# A helical minibinder against UPF0102 protein GXZ49_02365

The target was UPF0102 protein GXZ49_02365, from unclassified Bacteroidota.

Target sequence: MSDFHILGKKGEELAAEFLKKEGYTILEKNWTAGKLEIDVIARKEDEIIFVEVKTRSDNYLATPESAVNTKKQRSIISAANRYLKKNRIDMESRFDIITLVKEKDNFIIDHIKNAFYHTPYL

Starting binder: NEREEMISFLKEMIEFLRGMEAFFIYQHSLIQQSGDESEGAEEMLSFLKGKIDFLHEEKLKLRKEIRALQ

A model of the two together, with the target as the first chain:
């Protein structure tokens, strides 16, 4: 397993544990439907949260747009719509980004809530 | 009954707020896709994000009220 693959899996597990400590219930990790992927799906009260996890070893700038490009955002939105429809979920939803920057033996976690939206096709 | 009527009213309000939110999201997306990096565009994007976040939170409050009636 490559170092990037191992780092990504550790980042996703850390993000899930961070969310649990923040009061979220983890519904799915590495959810897939065909080629559609969502790193973490969580719930808090009446809200479903679709989370993209970005693990970086040397990134000192963490903006939502620089962390997840438009093409990736559209893919995540499509996956989220598939998940909501398949499970017949009637709840508010949002898209979050969690960035983890590796620092020696620790990670610095940044949780960007509502980082992008269900943008309609133009 | 009155409880069911209140729940129906709150659901209608959520749908109204969702419509307003969708309009602000659409306006936000038009500005982002335009590539306009002026100070005016940045101020409008910030304003629209504030409205989107506010409406999102208002919808969550109304859903909490509905849950309390059930």
């Amino acid at each position: 397993m490559s170092d990037f693959h191992i780092l990504g899996k550790k980042g996703e597990e850390l993000a899930a544990e961070f969310l649990k400590k923040e009061g979220y219930t983890i519904l799915e990790k590495n959810w897939t439907a065909g080629k559609l992927e969502i790193d973490v799906i969580a719930r808090k009260e009446d809200e479903i949260i679709f989370v993209e996890v970005k693990t970086r070893s040397d990134n000192y700038l963490a903006t939502p747009e620089s962390a997840v490009n438009t093409k990736k955002q559209r893919s995540i939105i499509s996956a989220a719509n598939r998940y909501l429809k398949k499970n017949r979920i009637d709840m508010e939803s949002r898209f979050d980004i969690i960035t983890l920057v590796k620092e020696k033996d620790n990670f610095i976690i940044d949780h960007i809530k509502n980082a992008f939206y269900h943008t309609p096709y133009l | 009954n009155e409880r069911e009527e209140m729940i129906s009213f709150l659901k209608e309000m959520i749908e109204f707020l969702r419509g307003m939110e969708a309009f602000f999201i659409y306006q936000h997306s038009l500005i982002q896709q335009s590539g306009d990096e002026s100070e005016g565009a940045e101020e409008m994007l910030s304003f629209l994000k504030g409205k989107i976040d506010f409406l999102h939170e208002e919808k969550l409050k109304l859903r909490k009220e509905i849950r309390a009636l059930q």

All structures and outcomes here were computed, so they reflect predictions and not measured affinities.

## The target's C-terminal loop and acidic patch

The first trial put methionine in place of the binder's Ile25, which rested against the target's Tyr117 and Pro120 from helix 1. Predicted affinity fell. Methionine kept Tyr117 but lost Pro120, suggesting a looser fit in these surroundings.

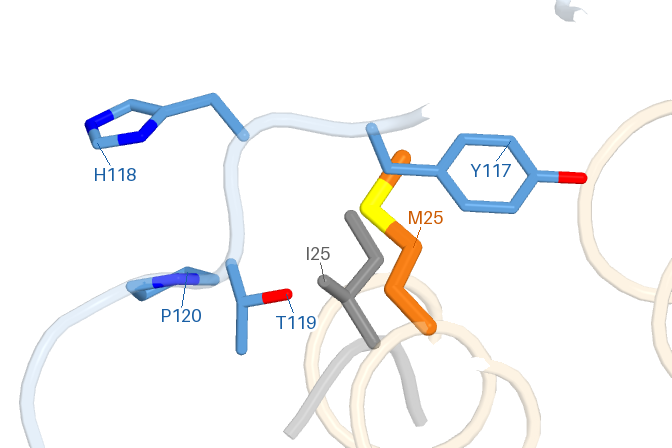
Methionine (orange) in place of Ile25 (gray), with target residues Tyr117 to Pro120 (blue). In every panel, a dashed line is a polar contact in that particular model; the text goes by what most predictions agree on, which may be fewer bonds.

Next came leucine in place of Lys59 and histidine in place of Arg63, on helix 2. Both old residues formed salt bridges to the target's Glu92, and Arg63 also to Asp90. Predicted affinity dropped sharply. The binder could not be placed reliably, perhaps because it had lost positive charge facing an acidic patch.

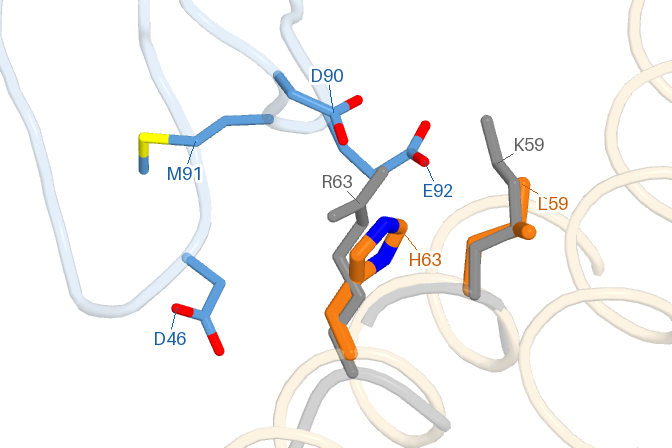
Leucine at 59 and histidine at 63, laid onto the earlier pose near target Asp90 and Glu92.

Lysine in place of Ala22 changed a helix 1 position with no consistent target contact. Predicted affinity rose, making this the best design so far. Lysine found no steady partner either, and although the binder's Asp53 gained a hydrogen bond to the target's Tyr117, the local contacts did not explain the gain.

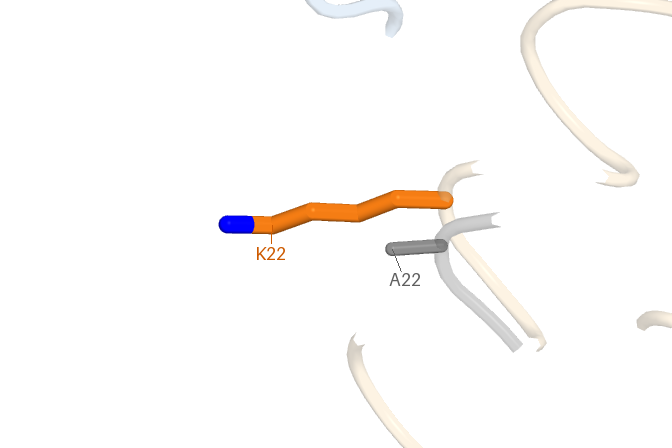
Lysine in place of Ala22, with no target residue close enough to draw.

With Lys22 carried forward, proline went in place of Gln33, which only grazed the target's Arg74 and Tyr121. The variant ranked lower. Proline made no steady contact, and Asp53 lost its bond to Tyr117. Lacking a backbone NH, proline may have disturbed helix 1.

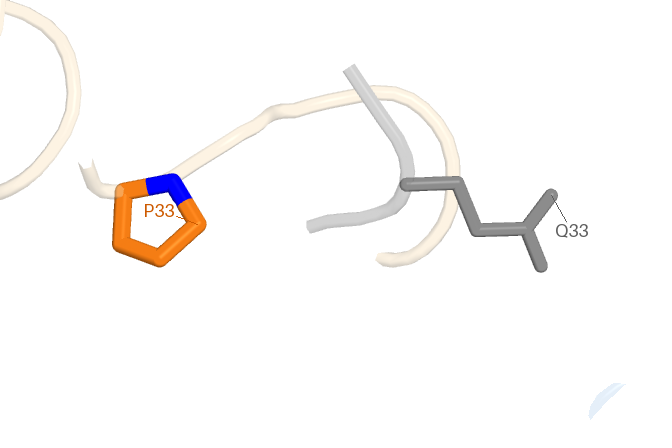
Proline in place of Gln33, with the old binder laid onto the new pose and no target residue near enough to draw.

## Along helix 2

The binder's Asp53 lay against the target's Asn114 and hydrogen-bonded to Tyr117. Lysine in its place decreased predicted affinity. It engaged neither, and the binder's Lys49 lost its hydrogen bonds to both, so the short acid probably supported a shared polar network.

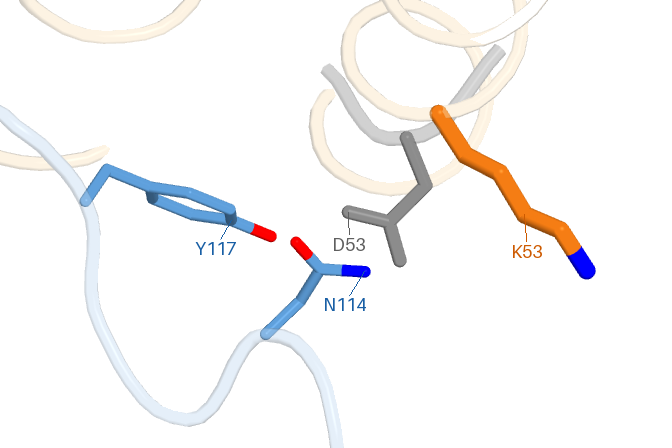
Lysine in place of Asp53, beside target Asn114 and Tyr117.

One trial combined glutamate in place of Lys49, asparagine in place of His56 and phenylalanine in place of Leu60. Besides Lys49's bonds, this involved His56's hydrogen bond to the target's Glu47 and Leu60's contact with Glu47 and Glu92. The combination was expected to hurt badly. No dependable pose emerged, leaving charge reversal, a lost bond and crowding all as possible causes.

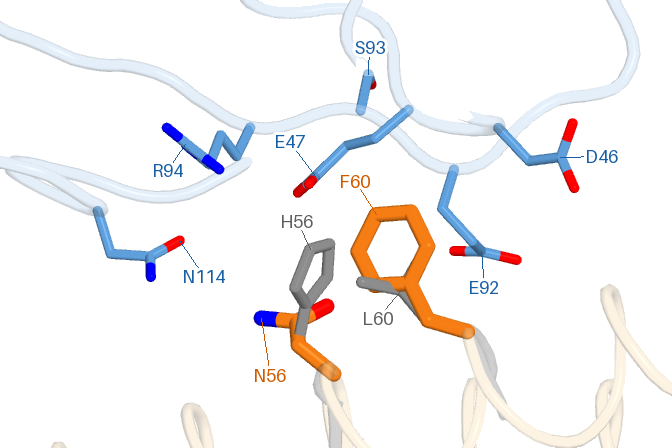
Phenylalanine at 60 and asparagine at 56, laid onto the earlier pose near target Glu47 and Glu92.

Phenylalanine was then tried in place of Ile52, which leaned on the target's Tyr117. Predicted affinity fell steeply. The ring still touched Tyr117, but neighbouring Asp53 lost its contacts with Asn114 and Tyr117, as though the extra bulk had pushed it away.

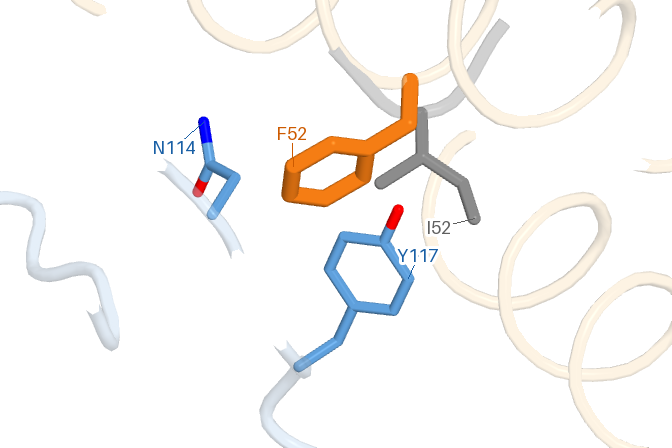
Phenylalanine in place of Ile52, with target Asn114 and Tyr117.

The next trial put tyrosine in place of Ile14, lysine in place of His56 and asparagine in place of Lys59. Ile14 had brushed the target's Glu92 from helix 1, His56 had bonded to Glu47, and Lys59 had paired with Glu92. This ranked far lower. Tyr14 hydrogen-bonded to Glu92 and Lys56 lay against the target's Tyr117, but Asn59 had no steady partner and Arg63 lost its bridge to Glu92. The new contacts apparently could not replace those charge pairs.

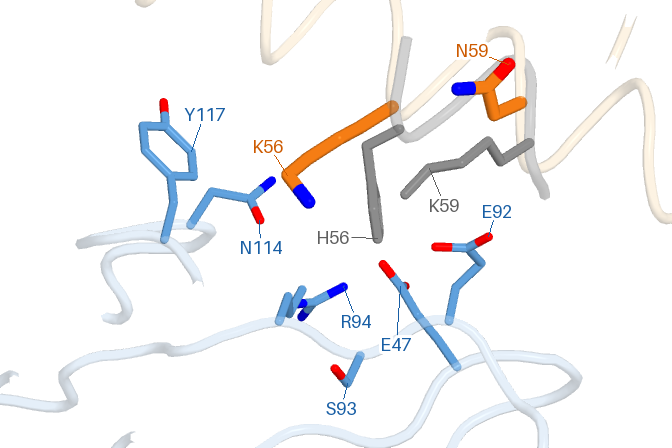
Lysine at 56 and asparagine at 59, near target Glu47, Glu92 and Tyr117.

Aspartate in place of Lys49 came with lysine in place of Leu60 and arginine in place of Lys64. Lys49 had bonded to the target's Asn114 and Tyr117, Leu60 had covered Glu47 and Glu92, and Lys64 had no regular partner. Predicted affinity decreased greatly. The pose was too uncertain to separate the causes, though this was again an acid at 49.

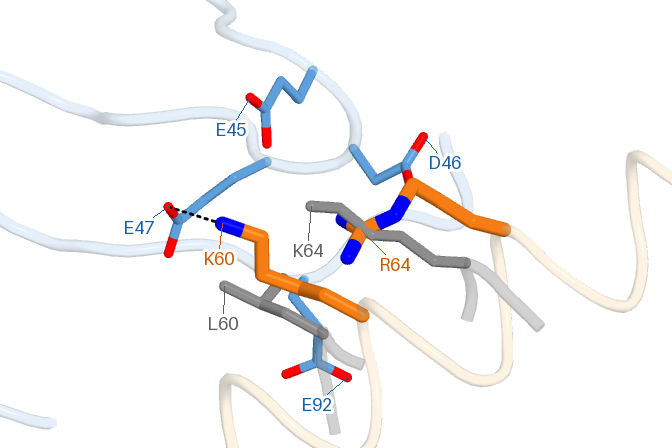
Lysine at 60 and arginine at 64, near target Glu45, Asp46, Glu47 and Glu92.

Valine in place of Leu60 was a lone swap against the target's Glu47 and Glu92. It was expected to hurt. Valine reached both, but the binder's Glu57 now sat near the like-charged Glu47, and Lys49 and Asp53 lost their bonds to Tyr117. The shorter side chain may have let the helix shift.

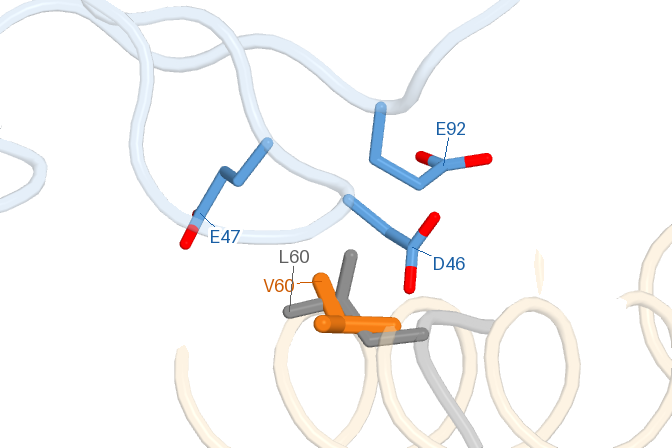
Valine in place of Leu60, with target Asp46, Glu47 and Glu92.

Glutamine went in place of Arg63, the salt-bridge partner of the target's Asp90 and Glu92. Predicted affinity decreased. Glutamine only skimmed Asp90, and probably offered too little in exchange for the lost hold on Glu92.

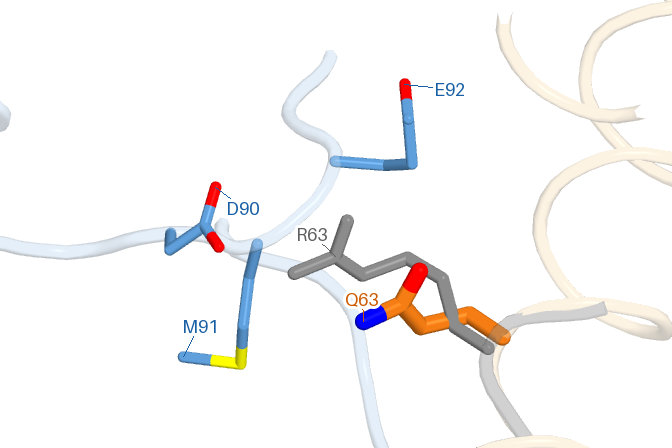
Glutamine in place of Arg63, with target Asp90, Met91 and Glu92.

## Around the target's Tyr117

Alanine in place of Ile25, methionine in place of Gln33 and glycine in place of Lys49 were tried together. Ile25 had been touching the target's Tyr117 and Thr119, Gln33 grazing Arg74 and Tyr121, and Lys49 bonding to Asn114 and Tyr117. The design ranked lower. All the new residues made only glancing contact, and the small ones probably left Tyr117 poorly covered.

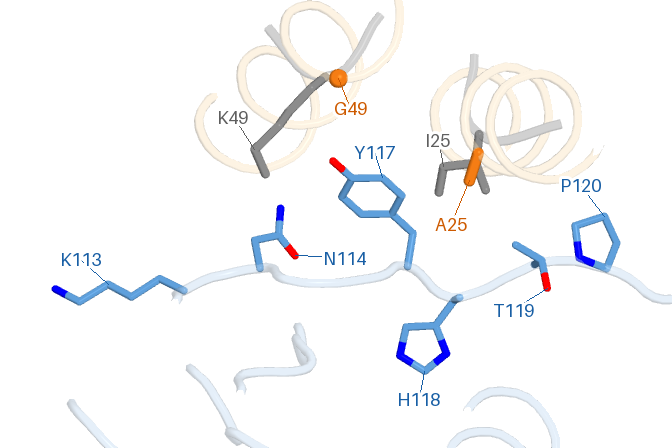
Alanine at 25 and glycine at 49, near target Asn114, Tyr117 and Thr119.

Methionine in place of Ile25 returned, now with tyrosine in place of His28. Ile25 sat on the target's Tyr117 and Thr119, while His28 scarcely reached Tyr117. Predicted affinity increased, and both swaps entered the best design so far. Tyr28 settled against Tyr117, Met25 spanned Tyr117 and Pro120, and Lys22 now met Pro120. Since methionine alone had ranked lower, the larger ring may have been responsible, or methionine may have needed its new neighbours, Tyr28 and Lys22.

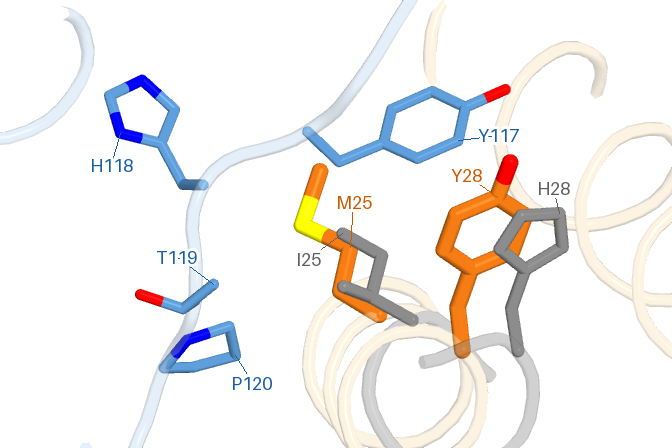
Methionine at 25 and tyrosine at 28, against target Tyr117 to Pro120.

From there, a trial put alanine in place of Lys22, histidine in place of Tyr28 and leucine in place of Lys59, which touched the target's Pro120, Tyr117 and Glu92 respectively. Predicted affinity fell a long way. Each replacement kept its partner, but leucine could not form a salt bridge. That loss, along with undoing earlier swaps, plausibly explained the fall.

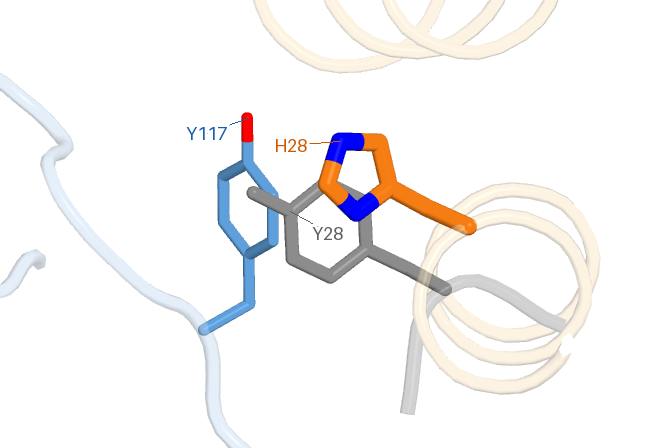
Histidine in place of Tyr28, beside target Tyr117.

Arginine in place of Lys49 was paired with leucine in place of Lys59, changing residues that bonded to the target's Asn114 and Tyr117 and to Glu92, respectively. The pair ranked much lower. Arg49 lay on Tyr117 without the hydrogen bonds, Leu59 touched Glu92 without the charge, and helix 1 lost contact with Pro120 and Tyr121. The missing bridge at 59 was again a suspect.

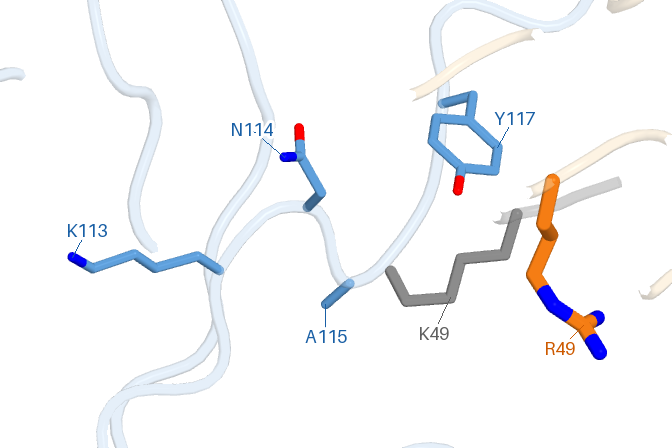
Arginine in place of Lys49, near target Asn114 and Tyr117.

Another trial combined phenylalanine in place of Ser29, arginine in place of Lys49 and histidine in place of Arg63. Ser29 had just reached the target's Thr119 and Leu122, Lys49 had held Asn114 and Tyr117, and Arg63 had bridged Asp90 and Glu92. Predicted affinity rose, giving a new best design so far.

Phe29 nestled against Thr119 and Leu122, probably burying more nonpolar surface. Arg49 stayed on Tyr117 and formed a salt bridge to the target's Glu65, while His63 touched Asp46 and hydrogen-bonded to Glu92. No swap could be credited alone, but Arg49 and His63 had each ranked far lower alongside Leu59, which strengthened the case for keeping Lys59.

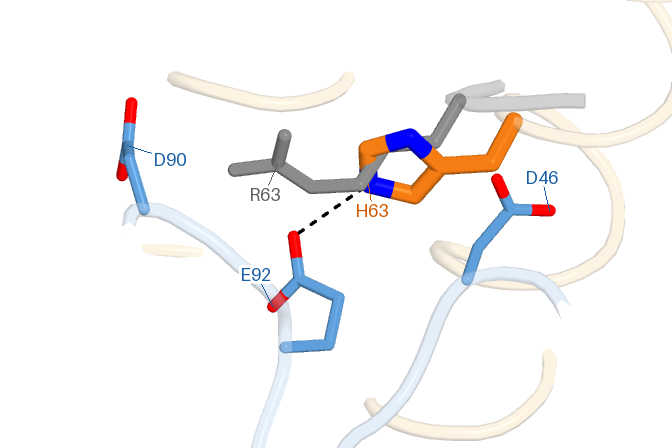
Histidine in place of Arg63, with target Asp46, Asp90 and Glu92.

## Arg18 and the flanks of the interface

On that background came lysine in place of Arg18, histidine in place of Phe23 and valine in place of Ile52. Arg18 had bridged the target's Asp90 and Glu92, Phe23 had brushed Tyr121, and Ile52 had rested on Tyr117. These swaps were expected to hurt. His23 and Val52 kept similar contacts, but Lys18 hardly reached Glu92 and Asp53 lost its bond to Asn114. Arginine's reach and broad charged tip may have mattered.

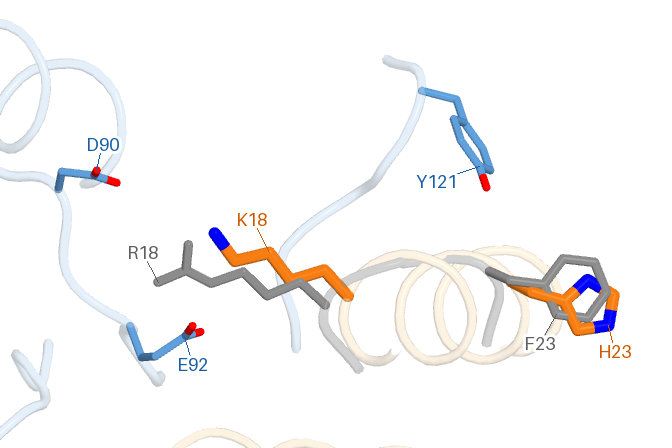
Lysine at 18 and histidine at 23, with target Asp90, Glu92 and Tyr121.

Tyrosine in place of Arg18 was combined with tryptophan in place of Phe29 and histidine in place of Arg67. The old residues had engaged the target's Asp90 and Glu92, Thr119 and Leu122, and Glu45 and Asp46, respectively. Predicted affinity plunged. No trustworthy pose remained, so lost salt bridges and an oversized ring were only candidate explanations.

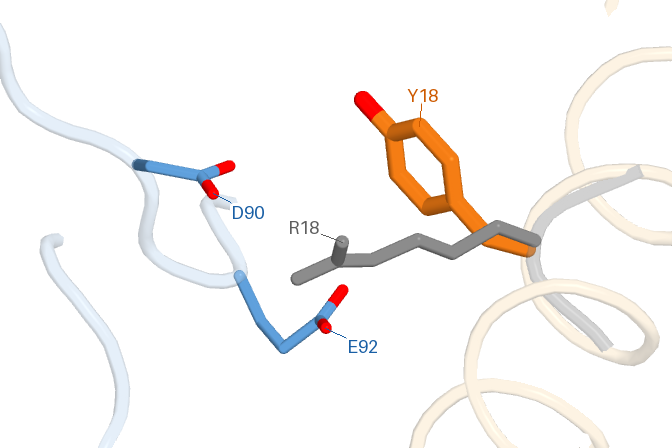
Tyrosine in place of Arg18, laid onto the earlier pose near target Asp90 and Glu92.

## What this target wants

The best design overall carried Lys22, Met25, Tyr28, Phe29, Arg49 and His63. It ranked far higher than the start, with a confidently predicted interface.

Final binder: NEREEMISFLKEMIEFLRGMEKFFMYQYFLIQQSGDESEGAEEMLSFLRGKIDFLHEEKLKLHKEIRALQ

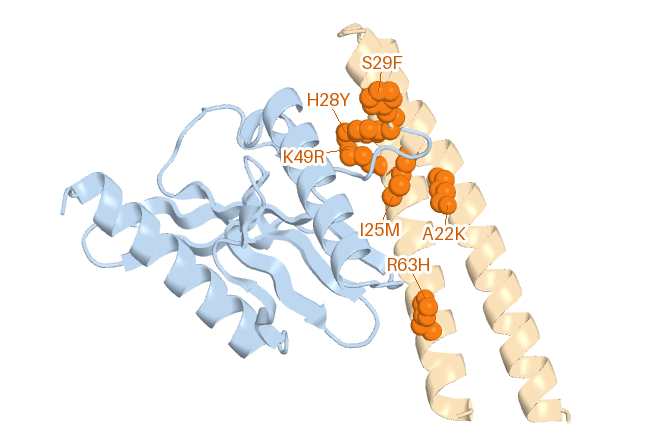
The final complex, with the target pale blue, the binder pale orange and changed side chains as orange spheres.

Along the target's loop from Tyr117 to Leu122, the predictions favored broad side-chain cover: binder Met25 together with Tyr28, Phe29, and Lys22 against Pro120 and Tyr121. Beside Tyr117 they favored isoleucine at 52, aspartate at 53 for hydrogen bonding, and a long basic residue at 49.

Facing the target's acidic patch of Glu45, Asp46, Glu47, Asp90 and Glu92, they favored binder Arg18, Lys59 and Arg67, with His56 bonding to Glu47, leucine at 60, and arginine or histidine holding Glu92 from 63. Every variant lacking Lys59 ranked far lower, although it was never swapped alone.

The predictions argued against proline at 33, phenylalanine at 52, lysine at 53, valine at 60 and glutamine at 63. On weaker evidence from combined swaps, they also discouraged acids at 49 and giving up the salt bridges at 18 and 67.